The target is a bacterial acyltransferase.

Target sequence: MHFKTTNEIIVKRKLGHVGKNVDVRPHVFLSGTKNIFISDNVTIRHECSINAPSGKDTKEGKVYIEDNVLIAQYVIITSNLHQFKNPNIPVSNQSETAKTVRIKKGAWIGARAIILPGVTIGENSIVGAGAVVTKDVPPMAIVGGVPAKLLKYRDSGELE

Starting nanobody, numbered sequentially like the target: QVQLQESGGGLVQAGGSLRLSCAASGNTFNILEMGWYRQAPGKERELVAGITMAGNTRYADSVKGRFTISRDNAKNTVYLQMNSLKPEDTAVYYCAVDKLAGEGGSEIIDYWGQGTQVTVSS

Here is the predicted structure of the unmutated complex.
Amino acid sequence: MHFKTTNEIIVKRKLGHVGKNVDVRPHVFLSGTKNIFISDNVTIRHECSINAPSGKDTKEGKVYIEDNVLIAQYVIITSNLHQFKNPNIPVSNQSETAKTVRIKKGAWIGARAIILPGVTIGENSIVGAGAVVTKDVPPMAIVGGVPAKLLKYRDSGELE
Amino acid sequence: QVQLQESGGGLVQAGGSLRLSCAASGNTFNILEMGWYRQAPGKERELVAGITMAGNTRYADSVKGRFTISRDNAKNTVYLQMNSLKPEDTAVYYCAVDKLAGEGGSEIIDYWGQGTQVTVSS
Repeated sequence: MHFKTTNEIIVKRKLGHVGKNVDVRPHVFLSGTKNIFISDNVTIRHECSINAPSGKDTKEGKVYIEDNVLIAQYVIITSNLHQFKNPNIPVSNQSETAKTVRIKKGAWIGARAIILPGVTIGENSIVGAGAVVTKDVPPMAIVGGVPAKLLKYRDSGELE
Repeated sequence: QVQLQESGGGLVQAGGSLRLSCAASGNTFNILEMGWYRQAPGKERELVAGITMAGNTRYADSVKGRFTISRDNAKNTVYLQMNSLKPEDTAVYYCAVDKLAGEGGSEIIDYWGQGTQVTVSS
């Protein structure tokens, strides 16, 4: 729930939603804030970038960060991507596509990871530092590498 | 290399309490999760409790409500407070650590302590 500076308080008011006990550390860049939804007990550490479509509420391209998520420093999360389906047109001239990103409760995103459009990060999963996540991460999975691959499932046990 | 130093085991009467400690030292970069496993004679090693470096905890059903895992981030140390101990809790308790390794974080390496005996008498 707590932003640490006056500038962070102003950014909090622009979000689509922000829950209780949210800690957004300095130098976090947020774009498309009306399409970014942060639930309870979320920490977003220094120098992260979260990019959603700007301006209007969109049907797609939301970024949802659910309860108890920790996002470590220098993480990039984007729900926005340039289209490149037409090879006869330069990428910069093709329309952008937005695909919702959802980081489900209890997930931990390691430092310098990149979460690409349309990805769901499953409950209580761990994304290893430096990973580039191009596909959904199952619940309880640990993924790592570029592109991220399943490394193991966390041992079973009741969470909390 | 990560070195794990366990302490706090021993003999205790049923209903009593013990506190286990496990300190990690050496190359502790990219530790993901620390925790406790136990192995009783003739049984397989099983998870007791775990805690991620993000602070999320997990417990085996058999210890939930009686055991509490916690950590001290400054010391790279995890603790297991064991209350309301039962004879069935008698086992060797092992500290374990998962660490991300390999080029680009593409592997996981597990480290294990020597184990510490916990004996609960009736």

Every structure and binding outcome here was computed rather than measured.

The first mutant had isoleucine in place of Leu32, alanine in place of Thr57 and leucine in place of Ile108. With these present, the binder's predicted hold loosened greatly. Leu32 had rested on target Trp108 and Ile142, Thr57 had shared a backbone hydrogen bond with target Glu160, and Ile108 had lain against target Ile142, Leu151 and Lys152. No reliable pose emerged to show which change mattered.

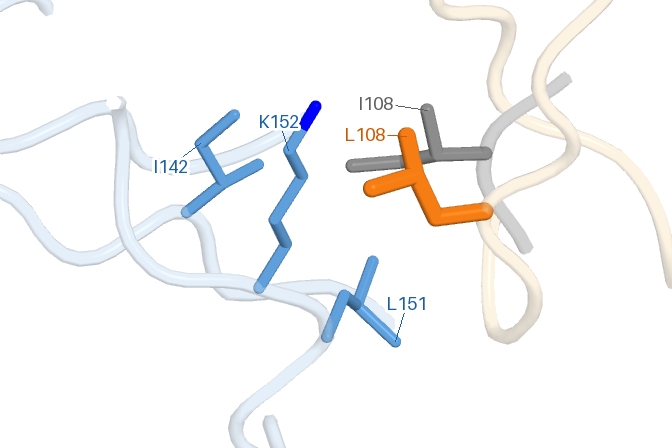
Leucine in place of binder Ile108, with the old side chain gray, the new one orange, and target Ile142, Leu151 and Lys152 blue. Each close-up shows one of several predicted models, with close polar atoms joined by dashes; the description keeps to bonds found in a majority of the models.

In the starting binder, isoleucine in place of Leu32 alone sharply reduced predicted binding. The complex could not be modelled confidently. Isoleucine branches closer to the backbone than leucine, which may have fitted this CDR1 site poorly in the starting arrangement.

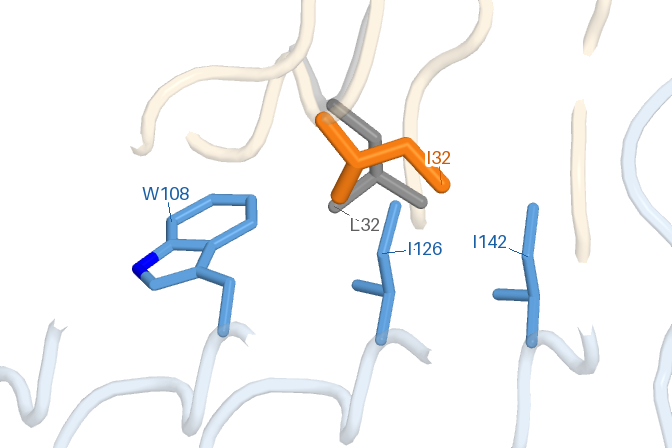
Isoleucine in place of binder Leu32, near target Trp108, Ile126 and Ile142.

Given tryptophan in place of Tyr59, isoleucine in place of Gly104 and glycine in place of Ser106, the binder was expected to bind far less strongly. Tyr59 had paired its backbone with target Glu158 and leaned on Glu160, while the two CDR3 residues only grazed the target. Without a dependable pose, the cause remained unclear.

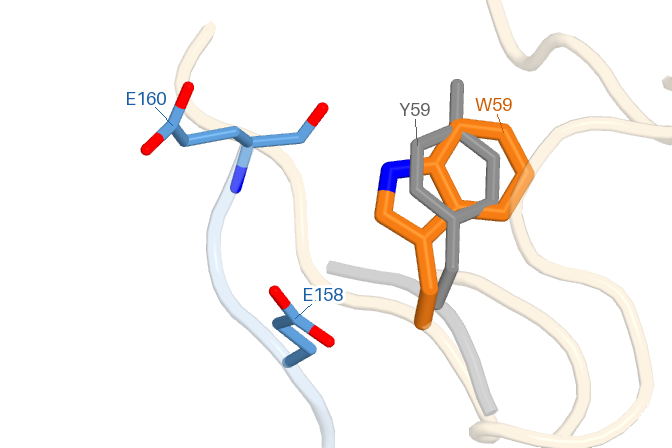
Tryptophan in place of binder Tyr59, laid onto the earlier pose near target Glu158 and Glu160.

With isoleucine in place of both Thr52 and Arg58, and threonine in place of Asp110, the predicted hold tightened greatly. In CDR2, Arg58 had hydrogen-bonded to the backbone of target Asp155 but brought its positive charge close to target Arg154. Ile58 presumably relieved that repulsion while packing against target Asn124, Met140 and Arg154. Ile52 kept contact with target Trp108, and Thr110 hydrogen-bonded to target Lys152, which Asp110 had scarcely reached. The pose shifted, bringing framework Tyr37 and Arg45 against target Gly157 and Leu159. This mutant became the working design.

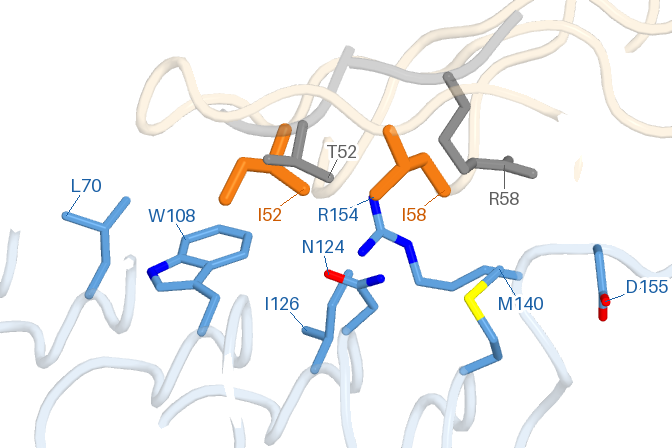
Isoleucine in place of binder Arg58 and Thr52, near target Trp108, Asn124, Met140 and Arg154.

In this binder, arginine in place of Ile58 reduced predicted binding. The reversal restored the bond to target Asp155, but also the like-charge pairing with Arg154, and it lost packing against Asn124 and Met140. This single change showed that Ile58 had contributed to the preceding gain.

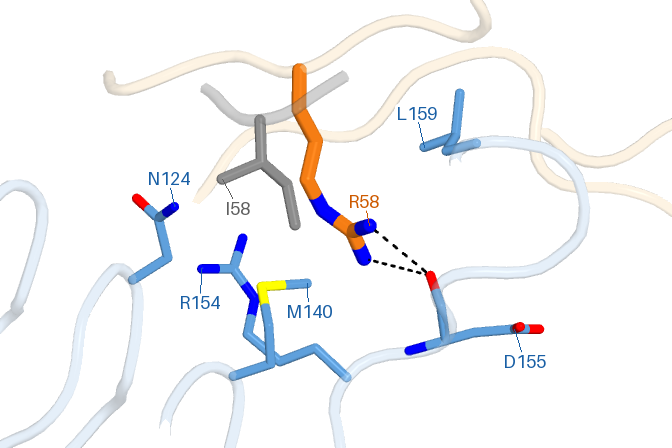
Arginine in place of binder Ile58, near target Asn124, Met140, Arg154 and Asp155.

A mutant with valine in place of Ile52, tyrosine in place of Asn56 and glutamine in place of Ile58 was expected to bind much less strongly. Val52 met target Ile126 instead of Trp108, and the polar Gln58 made only glancing contacts. Tyr56 kept a hydrogen bond to the backbone of target Asn68, but the pose shifted and the framework lost its packing against target Gly157 and Leu159.

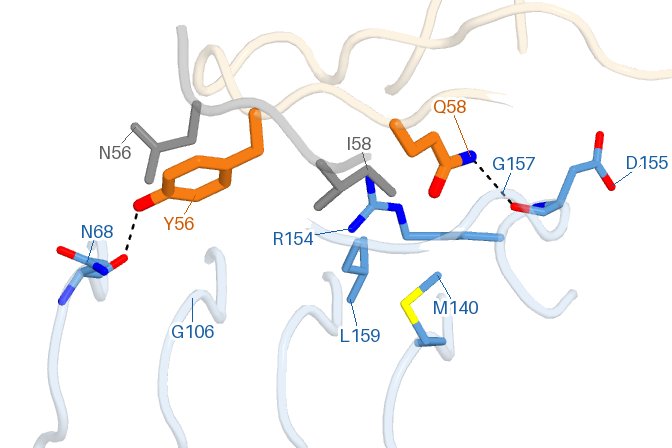
Glutamine in place of binder Ile58 and tyrosine in place of Asn56, near target Asn68, Gly106, Met140 and Arg154.

With leucine in place of Gly104, the modelled hold loosened. This CDR3 position gained a backbone hydrogen bond with target Gly145, but the binder moved, and its Tyr37 and Arg45 again left target Gly157 and Leu159. The local gain apparently did not repay the distant losses.

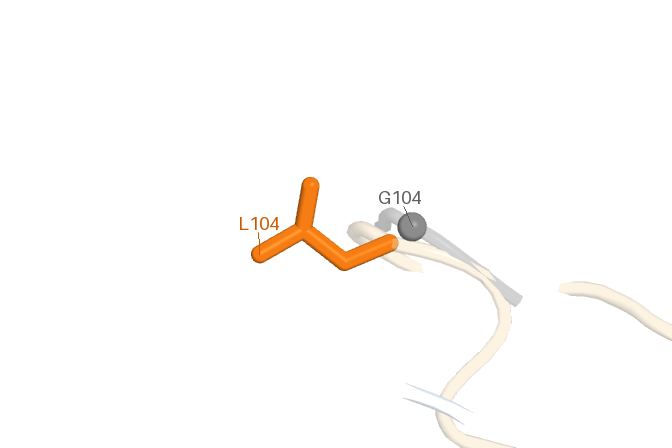
Leucine in place of binder Gly104, with no target residue close enough to draw.

In the working design, asparagine in place of Leu32, aspartate in place of Ile58 and serine in place of Gly104 greatly reduced predicted binding. No trustworthy pose was found. Hydrophobic side chains facing target Trp108 and Met140 had both become polar, a plausible cost, though the changes could not be judged separately.

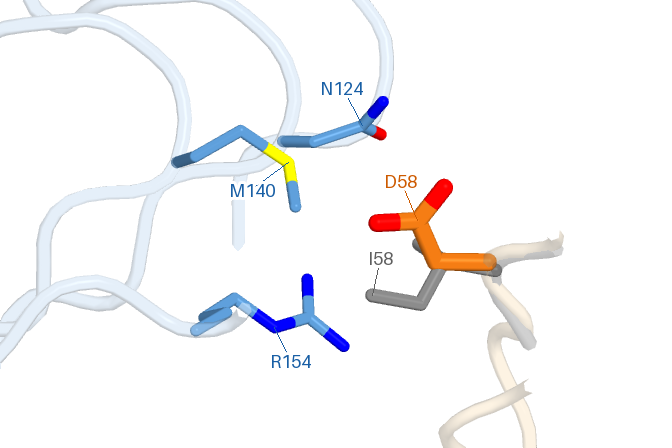
Aspartate in place of binder Ile58, laid onto the earlier pose near target Asn124, Met140 and Arg154.

Given glutamate in place of Ile52, isoleucine in place of Asn56 and glutamate in place of Asp98, the binder was predicted to bind far less strongly. Its placement was uncertain. Possible costs included a charge beside target Trp108, loss of the polar side chain near target Asn68, and a longer salt-bridge partner for target Lys152.

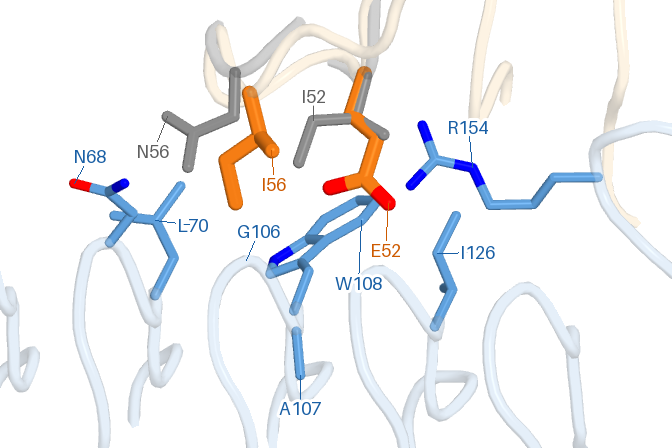
Glutamate in place of binder Ile52 and isoleucine in place of Asn56, laid onto the earlier pose near target Asn68, Leu70 and Trp108.

With leucine in place of Ile108 as the only change, the predicted hold tightened. This CDR3 residue still lay against target Ile142, Leu151 and Lys152, while binder Leu100 gained contact with target Gly128 and binder Asn56 lost contact with target Leu70. Leucine's shape probably suited this largely hydrophobic strand surface better. The change, whose effect could not be read from the first mutant, was carried forward.

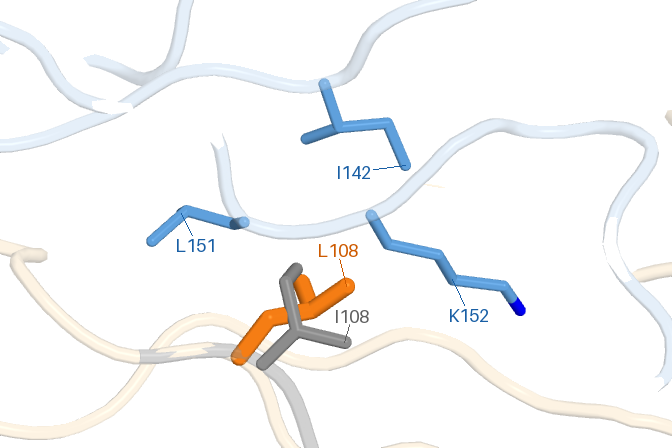
Leucine in place of binder Ile108, near target Ile142, Leu151 and Lys152.

In this binder, isoleucine in place of Leu32, asparagine in place of Asp98 and valine in place of Ala101 boosted predicted binding. Ile32 reached target Ile142 as well as Trp108, recovering a contact lost when the working design's pose shifted. Asn98 gave up the salt bridge to target Lys152 but stayed against it, and Val101 made no lasting contact. All three were kept, though none could be credited alone. Ile32 had been damaging at the start, so its effect appeared to depend on its surroundings.

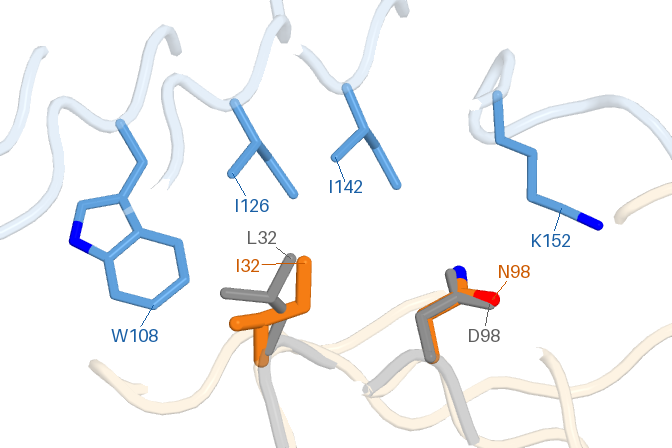
Isoleucine in place of binder Leu32 and asparagine in place of Asp98, near target Trp108, Ile142 and Lys152.

A mutant with proline in place of Ala54, arginine in place of Ile58 and aspartate in place of Asn98 was expected to bind much less strongly. Pro54 met target Leu70, and Asp98 restored the salt bridge. However, Arg58 again faced the like charge of target Arg154, and binder Tyr37 lost its contacts with target Arg154 and Gly157, costs that seemingly outweighed the gains.

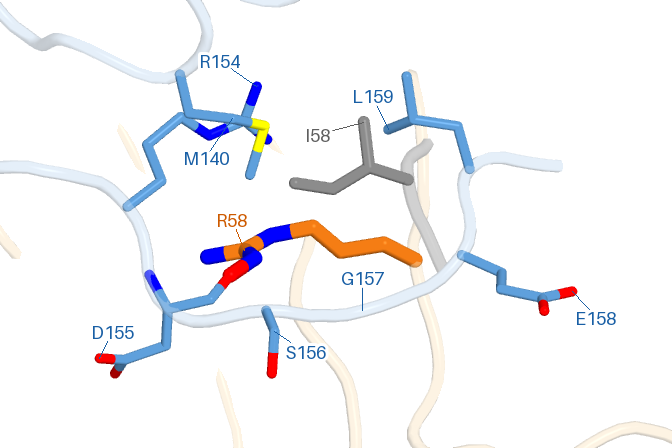
Arginine in place of binder Ile58, near target Arg154, Asp155 and Leu159.

With tyrosine in place of Ile58, arginine in place of Gly105 and threonine in place of Ser106, the computed hold loosened greatly. The two CDR3 residues had only brushed the target around Gly144 and Gly145. All three replacements added bulk, so crowding was possible, but there was no reliable pose to confirm it.

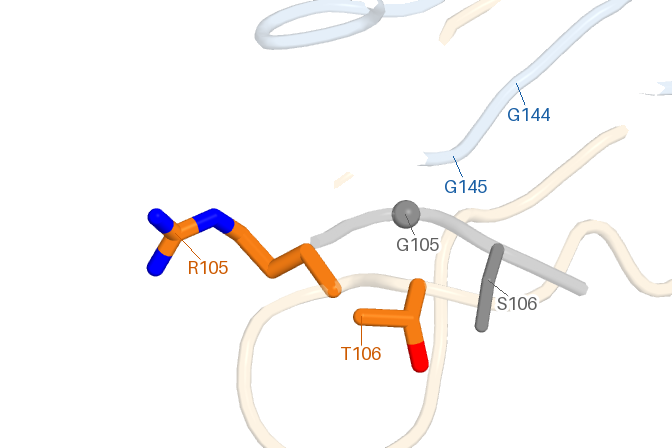
Arginine in place of binder Gly105 and threonine in place of Ser106, laid onto the earlier pose near target Gly144 and Gly145.

In the working design, aspartate in place of Ile58 alone sharply reduced predicted binding. An acid might have seemed a natural partner for target Arg154, but no salt bridge formed. Asp58 lay against target Met140 and lost the packing with Asn124 and Arg154, suggesting that this site rewarded nonpolar fit over opposite charge.

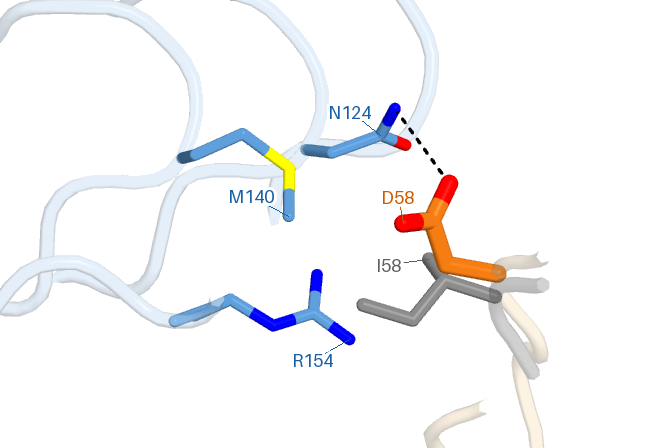
Aspartate in place of binder Ile58, near target Asn124, Met140 and Arg154.

Given isoleucine in place of Thr28, the binder was expected to bind about as strongly as before. Neither side chain at this CDR1 position touched the target consistently, and the change was not kept.

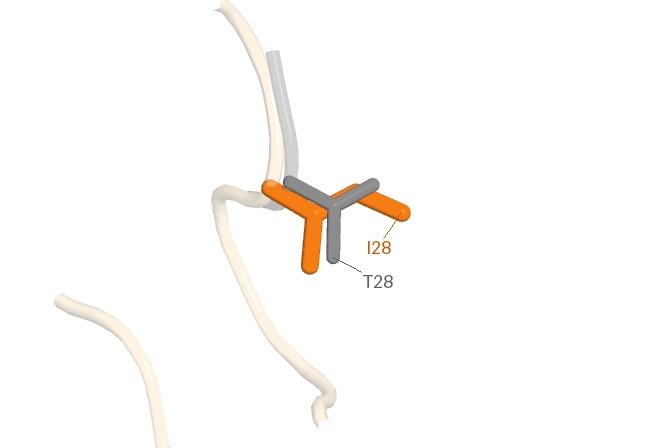
Isoleucine in place of binder Thr28, with no target residue close enough to draw.

With leucine in place of both Met53 and Ala54, and phenylalanine in place of Leu100, the predicted hold loosened. Leu54 settled against target Leu70 and Trp108, and Phe100 extended to target Ile142 and Leu151, but Leu53 hardly reached the tryptophan on which Met53 had rested. That loss may have mattered, although the contacts alone did not explain the result.

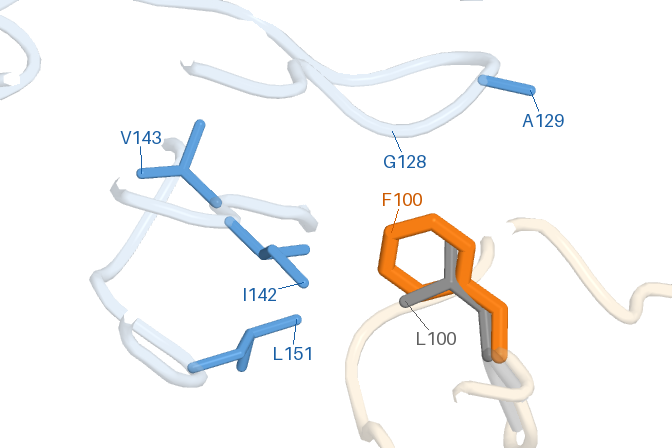
Phenylalanine in place of binder Leu100, near target Gly128, Ile142 and Leu151.

The best design carried Ile32, Ile52, Ile58, Asn98, Val101, Leu108 and Thr110. It had a confidently modelled interface and was predicted to bind far more strongly than the starting nanobody.

Final sequence: QVQLQESGGGLVQAGGSLRLSCAASGNTFNIIEMGWYRQAPGKERELVAGIIMAGNTIYADSVKGRFTISRDNAKNTVYLQMNSLKPEDTAVYYCAVNKLVGEGGSELITYWGQGTQVTVSS

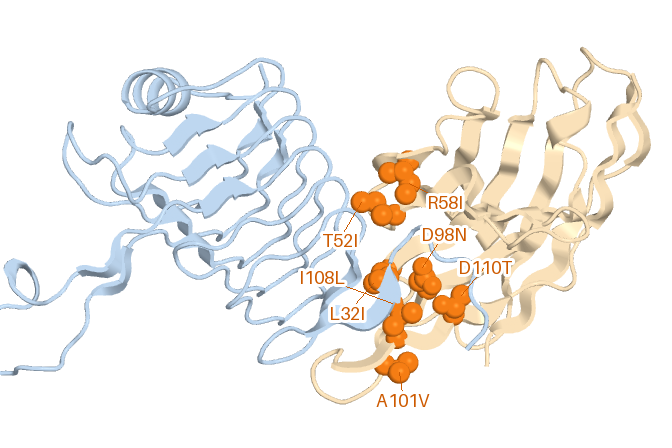
The final complex, with the target pale blue, the binder pale orange and side chains that differ from the start as orange spheres.

The predictions favored a binder with aliphatic side chains and methionine over the target's hydrophobic patches: Ile32, Ile52 and Met53 around target Trp108, and Leu108 against target Ile142 and Leu151. At binder position 58, beside target Arg154, they preferred isoleucine to either arginine or aspartate, while glutamine and tyrosine appeared only in combinations that fared poorly. Polar support came from binder Glu33, salt-bridged to target Arg154, and from the neutral Asn98 and Thr110 at target Lys152. Framework Tyr37, Arg45 and Trp112 held the target's tail around Gly157 and Leu159. The predictions argued against charge at position 58 and, less directly, against polar replacements facing target Trp108, extra bulk at binder positions 104 to 106, and changes that pulled the framework off that tail.